Client: The target is a DUF7660 domain-containing protein from Pseudomonas: MTMSVDLDELLERVTDEQSFIEFVAALGADFSRERALEKATPSSAYQAGALGWENGSVDTFLDAAAAWAMATSRNAQADAAVSNVWQRCAEILLAGKFYE

The starting nanobody, numbered sequentially along its chain, is: QVQLVESGGGLVQPGGSLRLSCAASGSILSDLRTGWYRQAPGEQRESVASMKISGTTKYADSVKGRFTISRDNAKNTVALQMNSLKPEDTAVYYCHAVLLLGPRLRIYWGQGTQVTVSS

Here is the predicted structure of the unmutated complex.
Amino acid sequence: MTMSVDLDELLERVTDEQSFIEFVAALGADFSRERALEKATPSSAYQAGALGWENGSVDTFLDAAAAWAMATSRNAQADAAVSNVWQRCAEILLAGKFYE
Amino acid sequence: QVQLVESGGGLVQPGGSLRLSCAASGSILSDLRTGWYRQAPGEQRESVASMKISGTTKYADSVKGRFTISRDNAKNTVALQMNSLKPEDTAVYYCHAVLLLGPRLRIYWGQGTQVTVSS
């Protein structure tokens, strides 16, 4: 990863398995960059917010993703005209970054 | 569709203050996770301040104590008060929002406003 990839641009392009795999890899790299910033300045707390991650461990990330998915499940079922399971899965994972 | 429009950037001397504002349309900001990011030339865009839907705020260490994010629900704006500005704060500042309460997750960016801190 030579530059930070814009996750919202990647999310917009998720339409199939391959674009979903690309999104997952980019999301992981985004977290790795935030973790690297923390190690570079261990006496500082600012690393936790540098790339916008609200959830910094596997359990809190997955809990947030699952909570968001559950909270939005009824609305997603009603949106049949734009349904795409790969896009939905990518949204659920991205919610793990941002949702409380 | 949500649209975000920033204002309030400009040129200021070290130690000065600026107040950035972001007006939203297409959604109520209290339904969004909002924040401010900045990008200096040749650097990665970084989070400066964020506000959860609950109103909980978080700041980058480099601005903590100097910058304050706030939300005005009546005007549907989010603001960044920037005090004690340093040359290192020079960047394009972007309003950022994440729609989390709808059926789809969406991320929105403003067009950016330039802040230059120079003597």

Consultant: All structures and binding changes here are computed predictions, not laboratory measurements.

Client: What does K52R+T56S do? In the binder's CDR2, K52 forms a salt bridge with target E100, while T56 has no steady contact.

Consultant: Predicted affinity increases, and this becomes the working design. R52 bridges to both target E54 and E100, and S56 grazes E100. Arginine's broad charged group may suit two neighbouring acids, though the edits aren't separated.

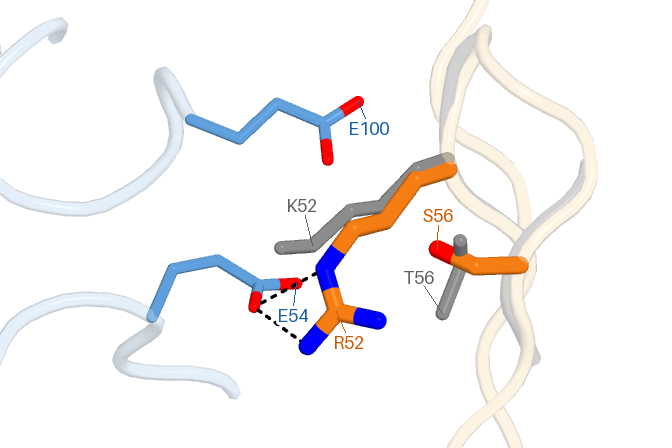
K52R+T56S near target E54 and E100, with old side chains gray, new ones orange and target residues blue. Only one of the repeated predictions is pictured each time, with dashes for its possible hydrogen bonds; a bond that most other predictions lack is treated as absent in the text.

Client: And R33S+I107L? R33 in CDR1 bridges to target E54, packs against F98 and hydrogen-bonds to the G52 backbone. I107 in CDR3 lies against target D8, L94 and F98.

Consultant: The pair is expected to hurt. L107 keeps the same partners, but S33 has none, so the likelier cause is that serine is too short to replace arginine.

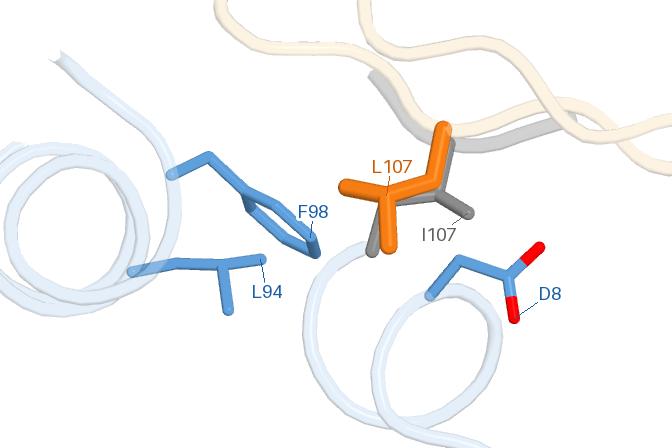
I107L with target D8, L94 and F98.

Client: How about R52L+V98G? R52 holds the two target glutamates, and V98 in CDR3 rests on target F98.

Consultant: Predicted affinity falls sharply, and no reliable pose emerges. Leucine cannot form salt bridges and glycine has no side chain to pack, so either edit could be responsible.

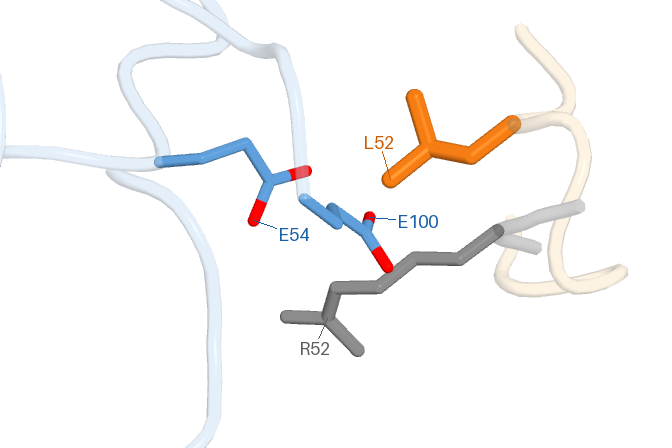
R52L with target E54 and E100.

Client: R52K+P103E puts lysine at that two-acid site and replaces a CDR3 proline touching target D79.

Consultant: Predicted affinity decreases. K52 reaches only target E100, and E103 just brushes W68, T72, R88 and E91. The lost bridge to E54 plausibly contributes.

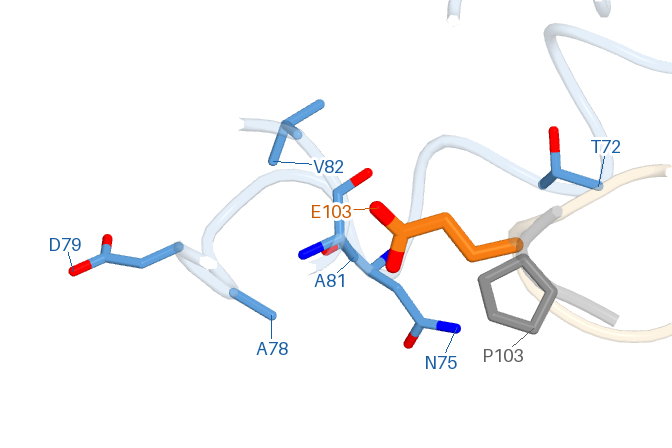
P103E with target T72, N75, D79 and their neighbours.

Client: What about R52H+K58N? Besides R52's bridges, CDR2's K58 now bridges to target E54 and lies against Q47 and A48.

Consultant: This is expected to hurt. H52 hydrogen-bonds to target E100, but N58 makes no lasting contact. Giving up two positive charges beside an acidic patch is the probable cost.

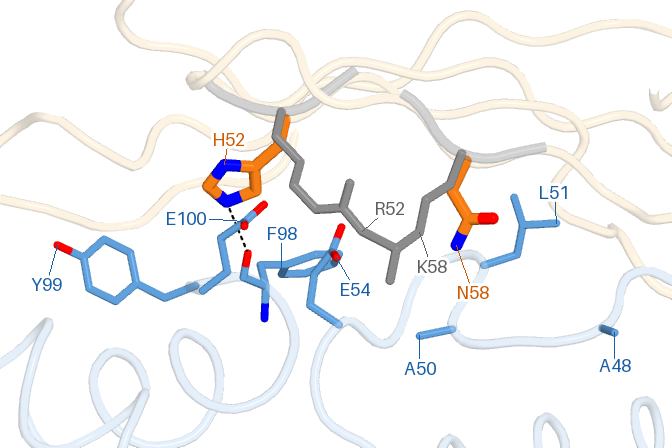
R52H+K58N with target residues including A48, E54 and E100.

Client: And V98I+R106S? V98 sits on target F98, while R106 in CDR3 only skims target E12.

Consultant: There is a large drop in predicted affinity. I98 still meets target F98, S106 loses touch, and the binder's I107 leaves F98, although other contacts appear. Removing a charge near E12 may matter, but these changes hardly explain the size of the drop.

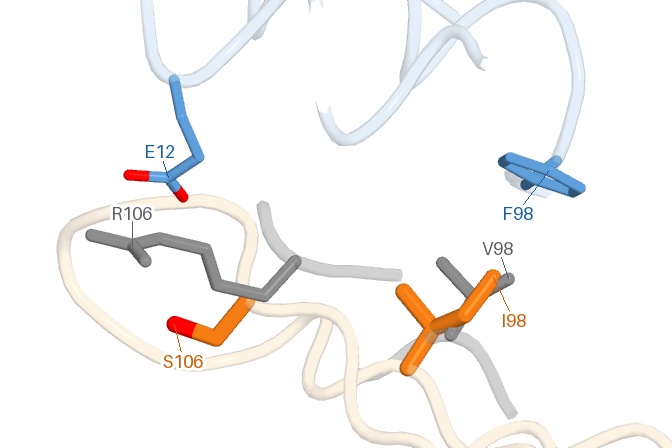
V98I+R106S with target E12 and F98.

Client: What happens with R33W+S54A? R33 engages target G52, E54 and F98, and CDR2's S54 lightly touches target E100.

Consultant: They are expected to hurt badly, leaving no dependable pose. Tryptophan may be too bulky there, and alanine removes a hydroxyl near an acid.

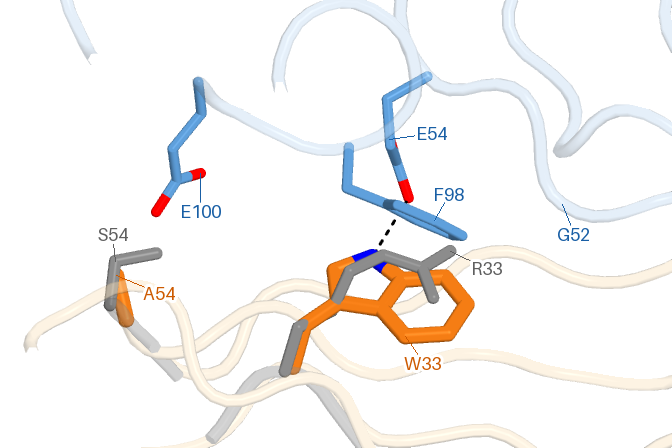
R33W+S54A with target G52, E54, F98 and E100.

Client: P103S+L105Y changes two CDR3 residues. P103 touches target D79, and L105 nestles among target W68, E91, L94 and A95.

Consultant: Predicted affinity decreases greatly, and the binder cannot be placed with confidence. Tyrosine might overfill the leucine's site, though losing proline could also loosen the loop.

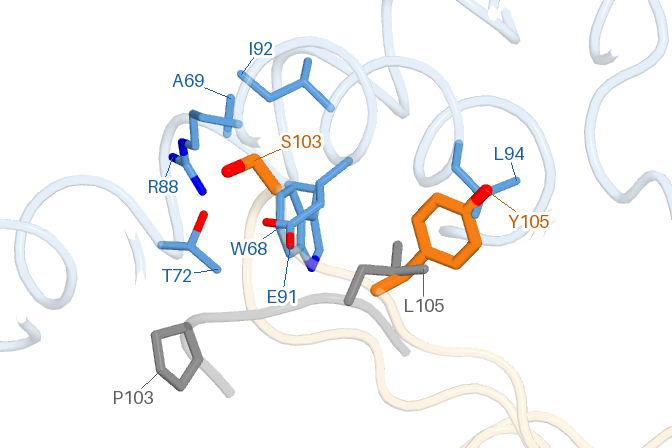
P103S+L105Y laid onto the earlier pose, with target residues including W68, E91 and L94.

Client: How does R33H+I53N+L100Y+P103N fare? R33 and P103 sit as before, and CDR2's I53 grazes target E100. CDR3's L100 packs against target F98 and Y99, its backbone hydrogen-bonding to W68.

Consultant: The set is expected to help and joins the working design. H33 hydrogen-bonds to target E54 and stays against F98, so a salt bridge seems dispensable here. Y100 lies on target W68, T72 and N75, N103 meets N75 and D79, and N53 brushes Y99. The binder's L32 also settles against target W68, F98 and Y99. Fuller coverage of this aromatic surface may explain the gain, but no single edit can be credited.

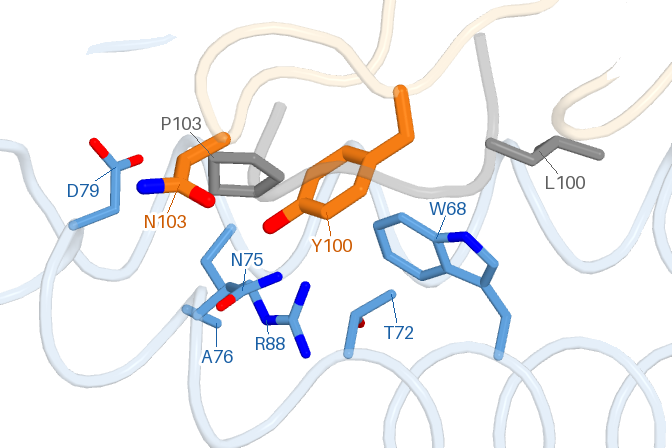
L100Y+P103N, the old binder laid onto the new pose, with target residues including W68, T72, N75 and D79.

Client: And I28D+I107R? I28 in CDR1 has no steady contact, while I107 touches target D8 and L94.

Consultant: Predicted affinity drops steeply, with no trustworthy pose. The contacts don't reveal why. Aspartate might disturb CDR1, or arginine might fit poorly in this particular background.

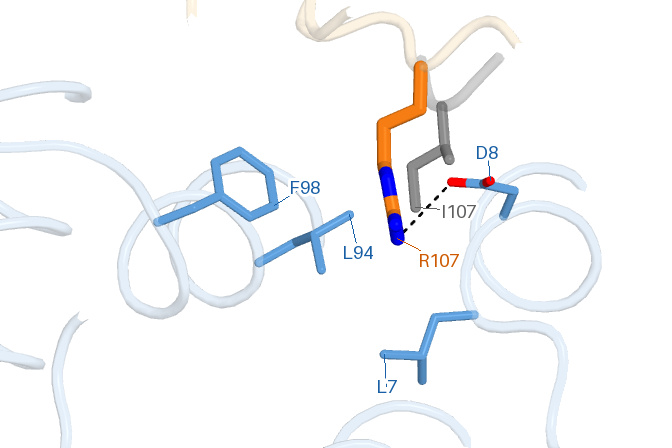
I107R with target L7, D8, L94 and F98.

Client: What of T34S+V98Y? T34 in CDR1 stays clear of the target, and V98 contacts only target F98.

Consultant: Predicted affinity rises, so both edits enter the working design. Y98 spans target L94 and F98, and the binder's L105 gains F98, though a few contacts elsewhere go. The larger ring probably covers this hydrophobic patch better. S34 remains out of contact, but could act indirectly.

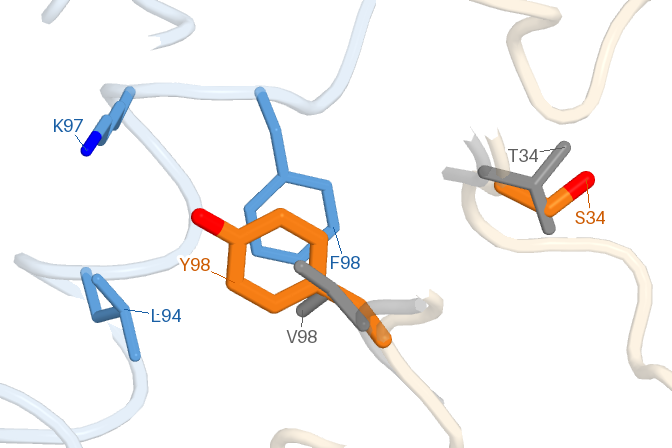
T34S+V98Y with target L94, K97 and F98.

Client: Then K58T+I107N? K58 now hydrogen-bonds to the backbone of target W53, and I107 still touches D8 and L94.

Consultant: These are expected to hurt considerably, and no convincing pose remains. Threonine probably lacks lysine's reach, and asparagine may pack poorly against target L94.

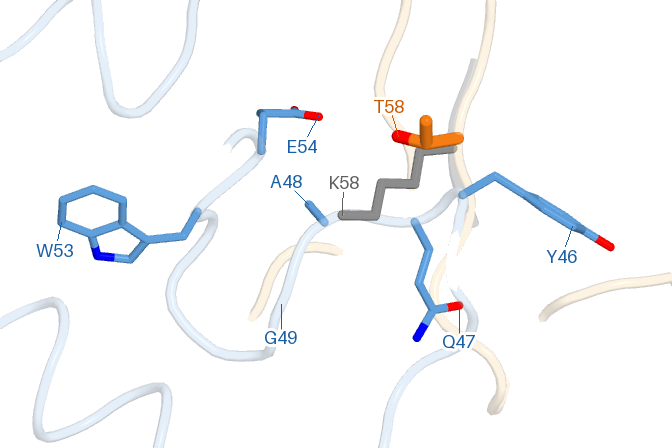
K58T with target Y46, Q47, W53, E54 and nearby residues.

Client: What about S50R+L105Y? S50 in CDR2 hydrogen-bonds to target E54. L105 packs against target W68, E91, L94 and F98, with a backbone hydrogen bond to E91.

Consultant: Predicted affinity is far lower, without a credible pose. L105Y has now appeared in two such variants, which suggests a tight site, although arginine could also crowd position 50.

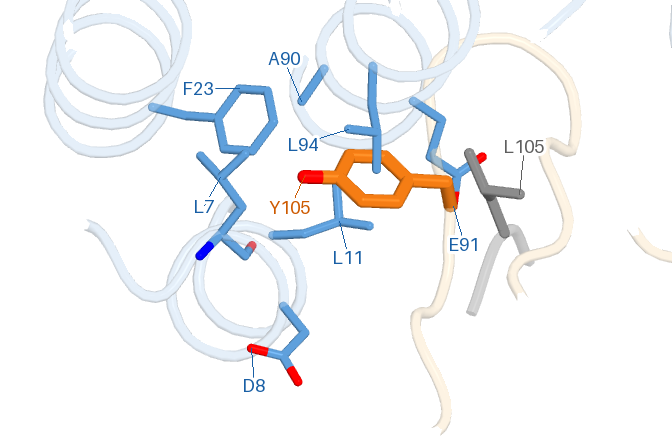
L105Y laid onto the earlier pose, with target residues including L11, E91 and L94.

Client: And N53K+Y98V+Y100F+N103D? N53 grazes target Y99 and E100, and N103 grazes E91. Y98 covers target L94 and F98, while Y100 covers W68 and T72.

Consultant: Together they are expected to hurt severely, and the pose becomes uncertain. Valine would give up packing, and aspartate might be repelled by target E91, but the four effects cannot be separated.

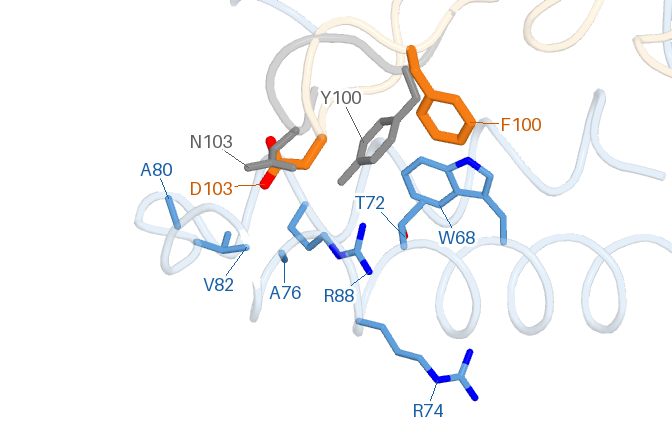
Y100F+N103D with target residues including W68, T72 and R88.

Client: How about S56Y+I107R? S56 now hydrogen-bonds to target E100, and I107 lies against D8 and L94.

Consultant: Predicted affinity falls a long way, with no reliable placement. Tyrosine may be too large to preserve serine's bond, and the arginine's share is unclear.

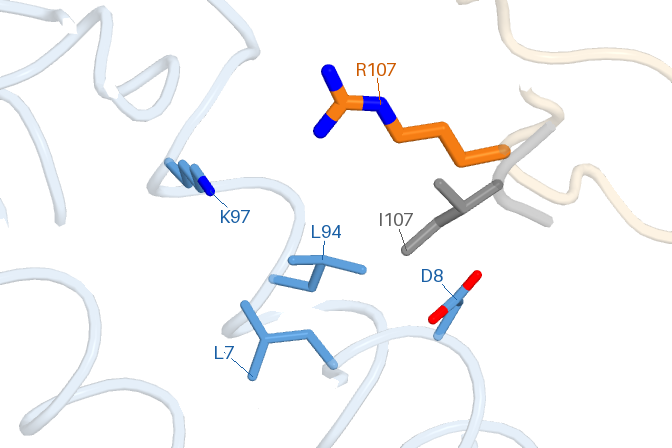
I107R laid onto the earlier pose, with target L7, D8, L94 and K97.

Client: And G102D+I107R? G102 in CDR3 has no steady contact, and I107 again starts against target D8 and L94.

Consultant: This pair is expected to help and becomes part of the working design. R107 forms a salt bridge with target D8, despite nearby K97's like charge, while D102 stays out of contact. The binder's R52 loses its bridge to target E54 but bonds to the Y99 backbone. Arginine is thus workable at 107. Either I28D and S56Y caused the earlier losses, or D102 helps accommodate it, perhaps by shaping the loop.

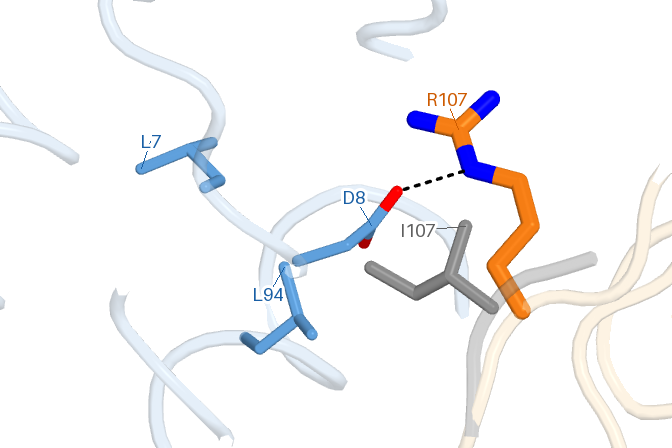
I107R with target L7, D8 and L94.

Client: What does S56Y+L105D do? S56 bonds to target E100, and L105 packs among W68, E91 and L94.

Consultant: Predicted affinity decreases sharply, and no pose is well supported. Aspartate would put a negative charge in a largely hydrophobic site beside target E91. S56Y is also suspect, having accompanied a large loss before.

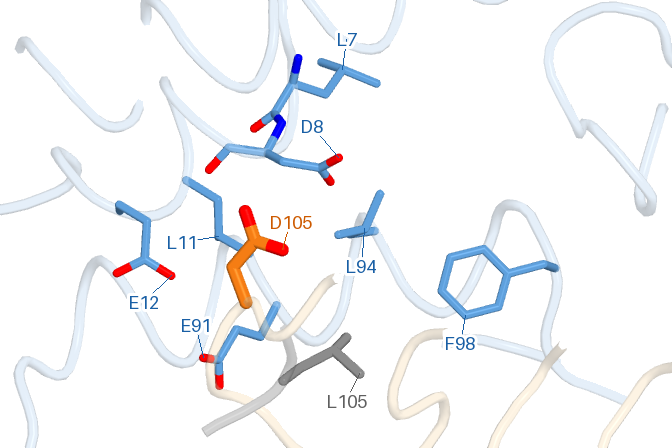
L105D laid onto the earlier pose, with target residues including D8, E91 and L94.

Client: Which design comes out best overall?

Consultant: The one carrying R33H+T34S+K52R+I53N+T56S+V98Y+L100Y+G102D+P103N+I107R. Its predicted affinity is far above the starting design's, and its interface is modelled with confidence.

Its sequence is: QVQLVESGGGLVQPGGSLRLSCAASGSILSDLHSGWYRQAPGEQRESVASMRNSGSTKYADSVKGRFTISRDNAKNTVALQMNSLKPEDTAVYYCHAYLYLDNRLRRYWGQGTQVTVSS

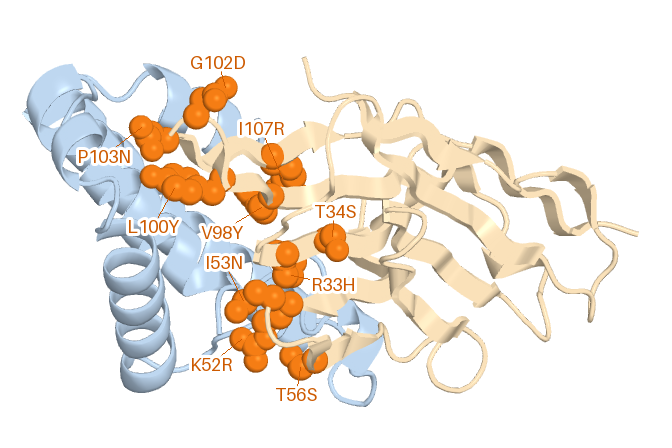
The final complex, with the target pale blue, the binder pale orange and side chains that differ from the start as orange spheres.

Client: So what does this target want from a binder?

Consultant: The predictions favor hydrophobic packing flanked by partners for the target's acids. The binder's L32, Y98, Y100 and L105 cover the surface formed by target W68, L94, F98 and Y99, with aromatic rings at 98 and 100 and leucine at 105.

Around target E54 and E100, they favor the binder's long, positive R52 and K58, hydrogen bonding from H33, and small serines at 50, 54 and 56. On the other flank, the binder's R104, R106 and R107 pair with target E91, E12 and D8.

They argue against tyrosine or aspartate at binder position 105, bulk at 50 or 56, serine or tryptophan at 33, shrinking 98, and removing the positive charges at 52, 58 or 106. Every variant combines edits, so each single-position preference remains an inference.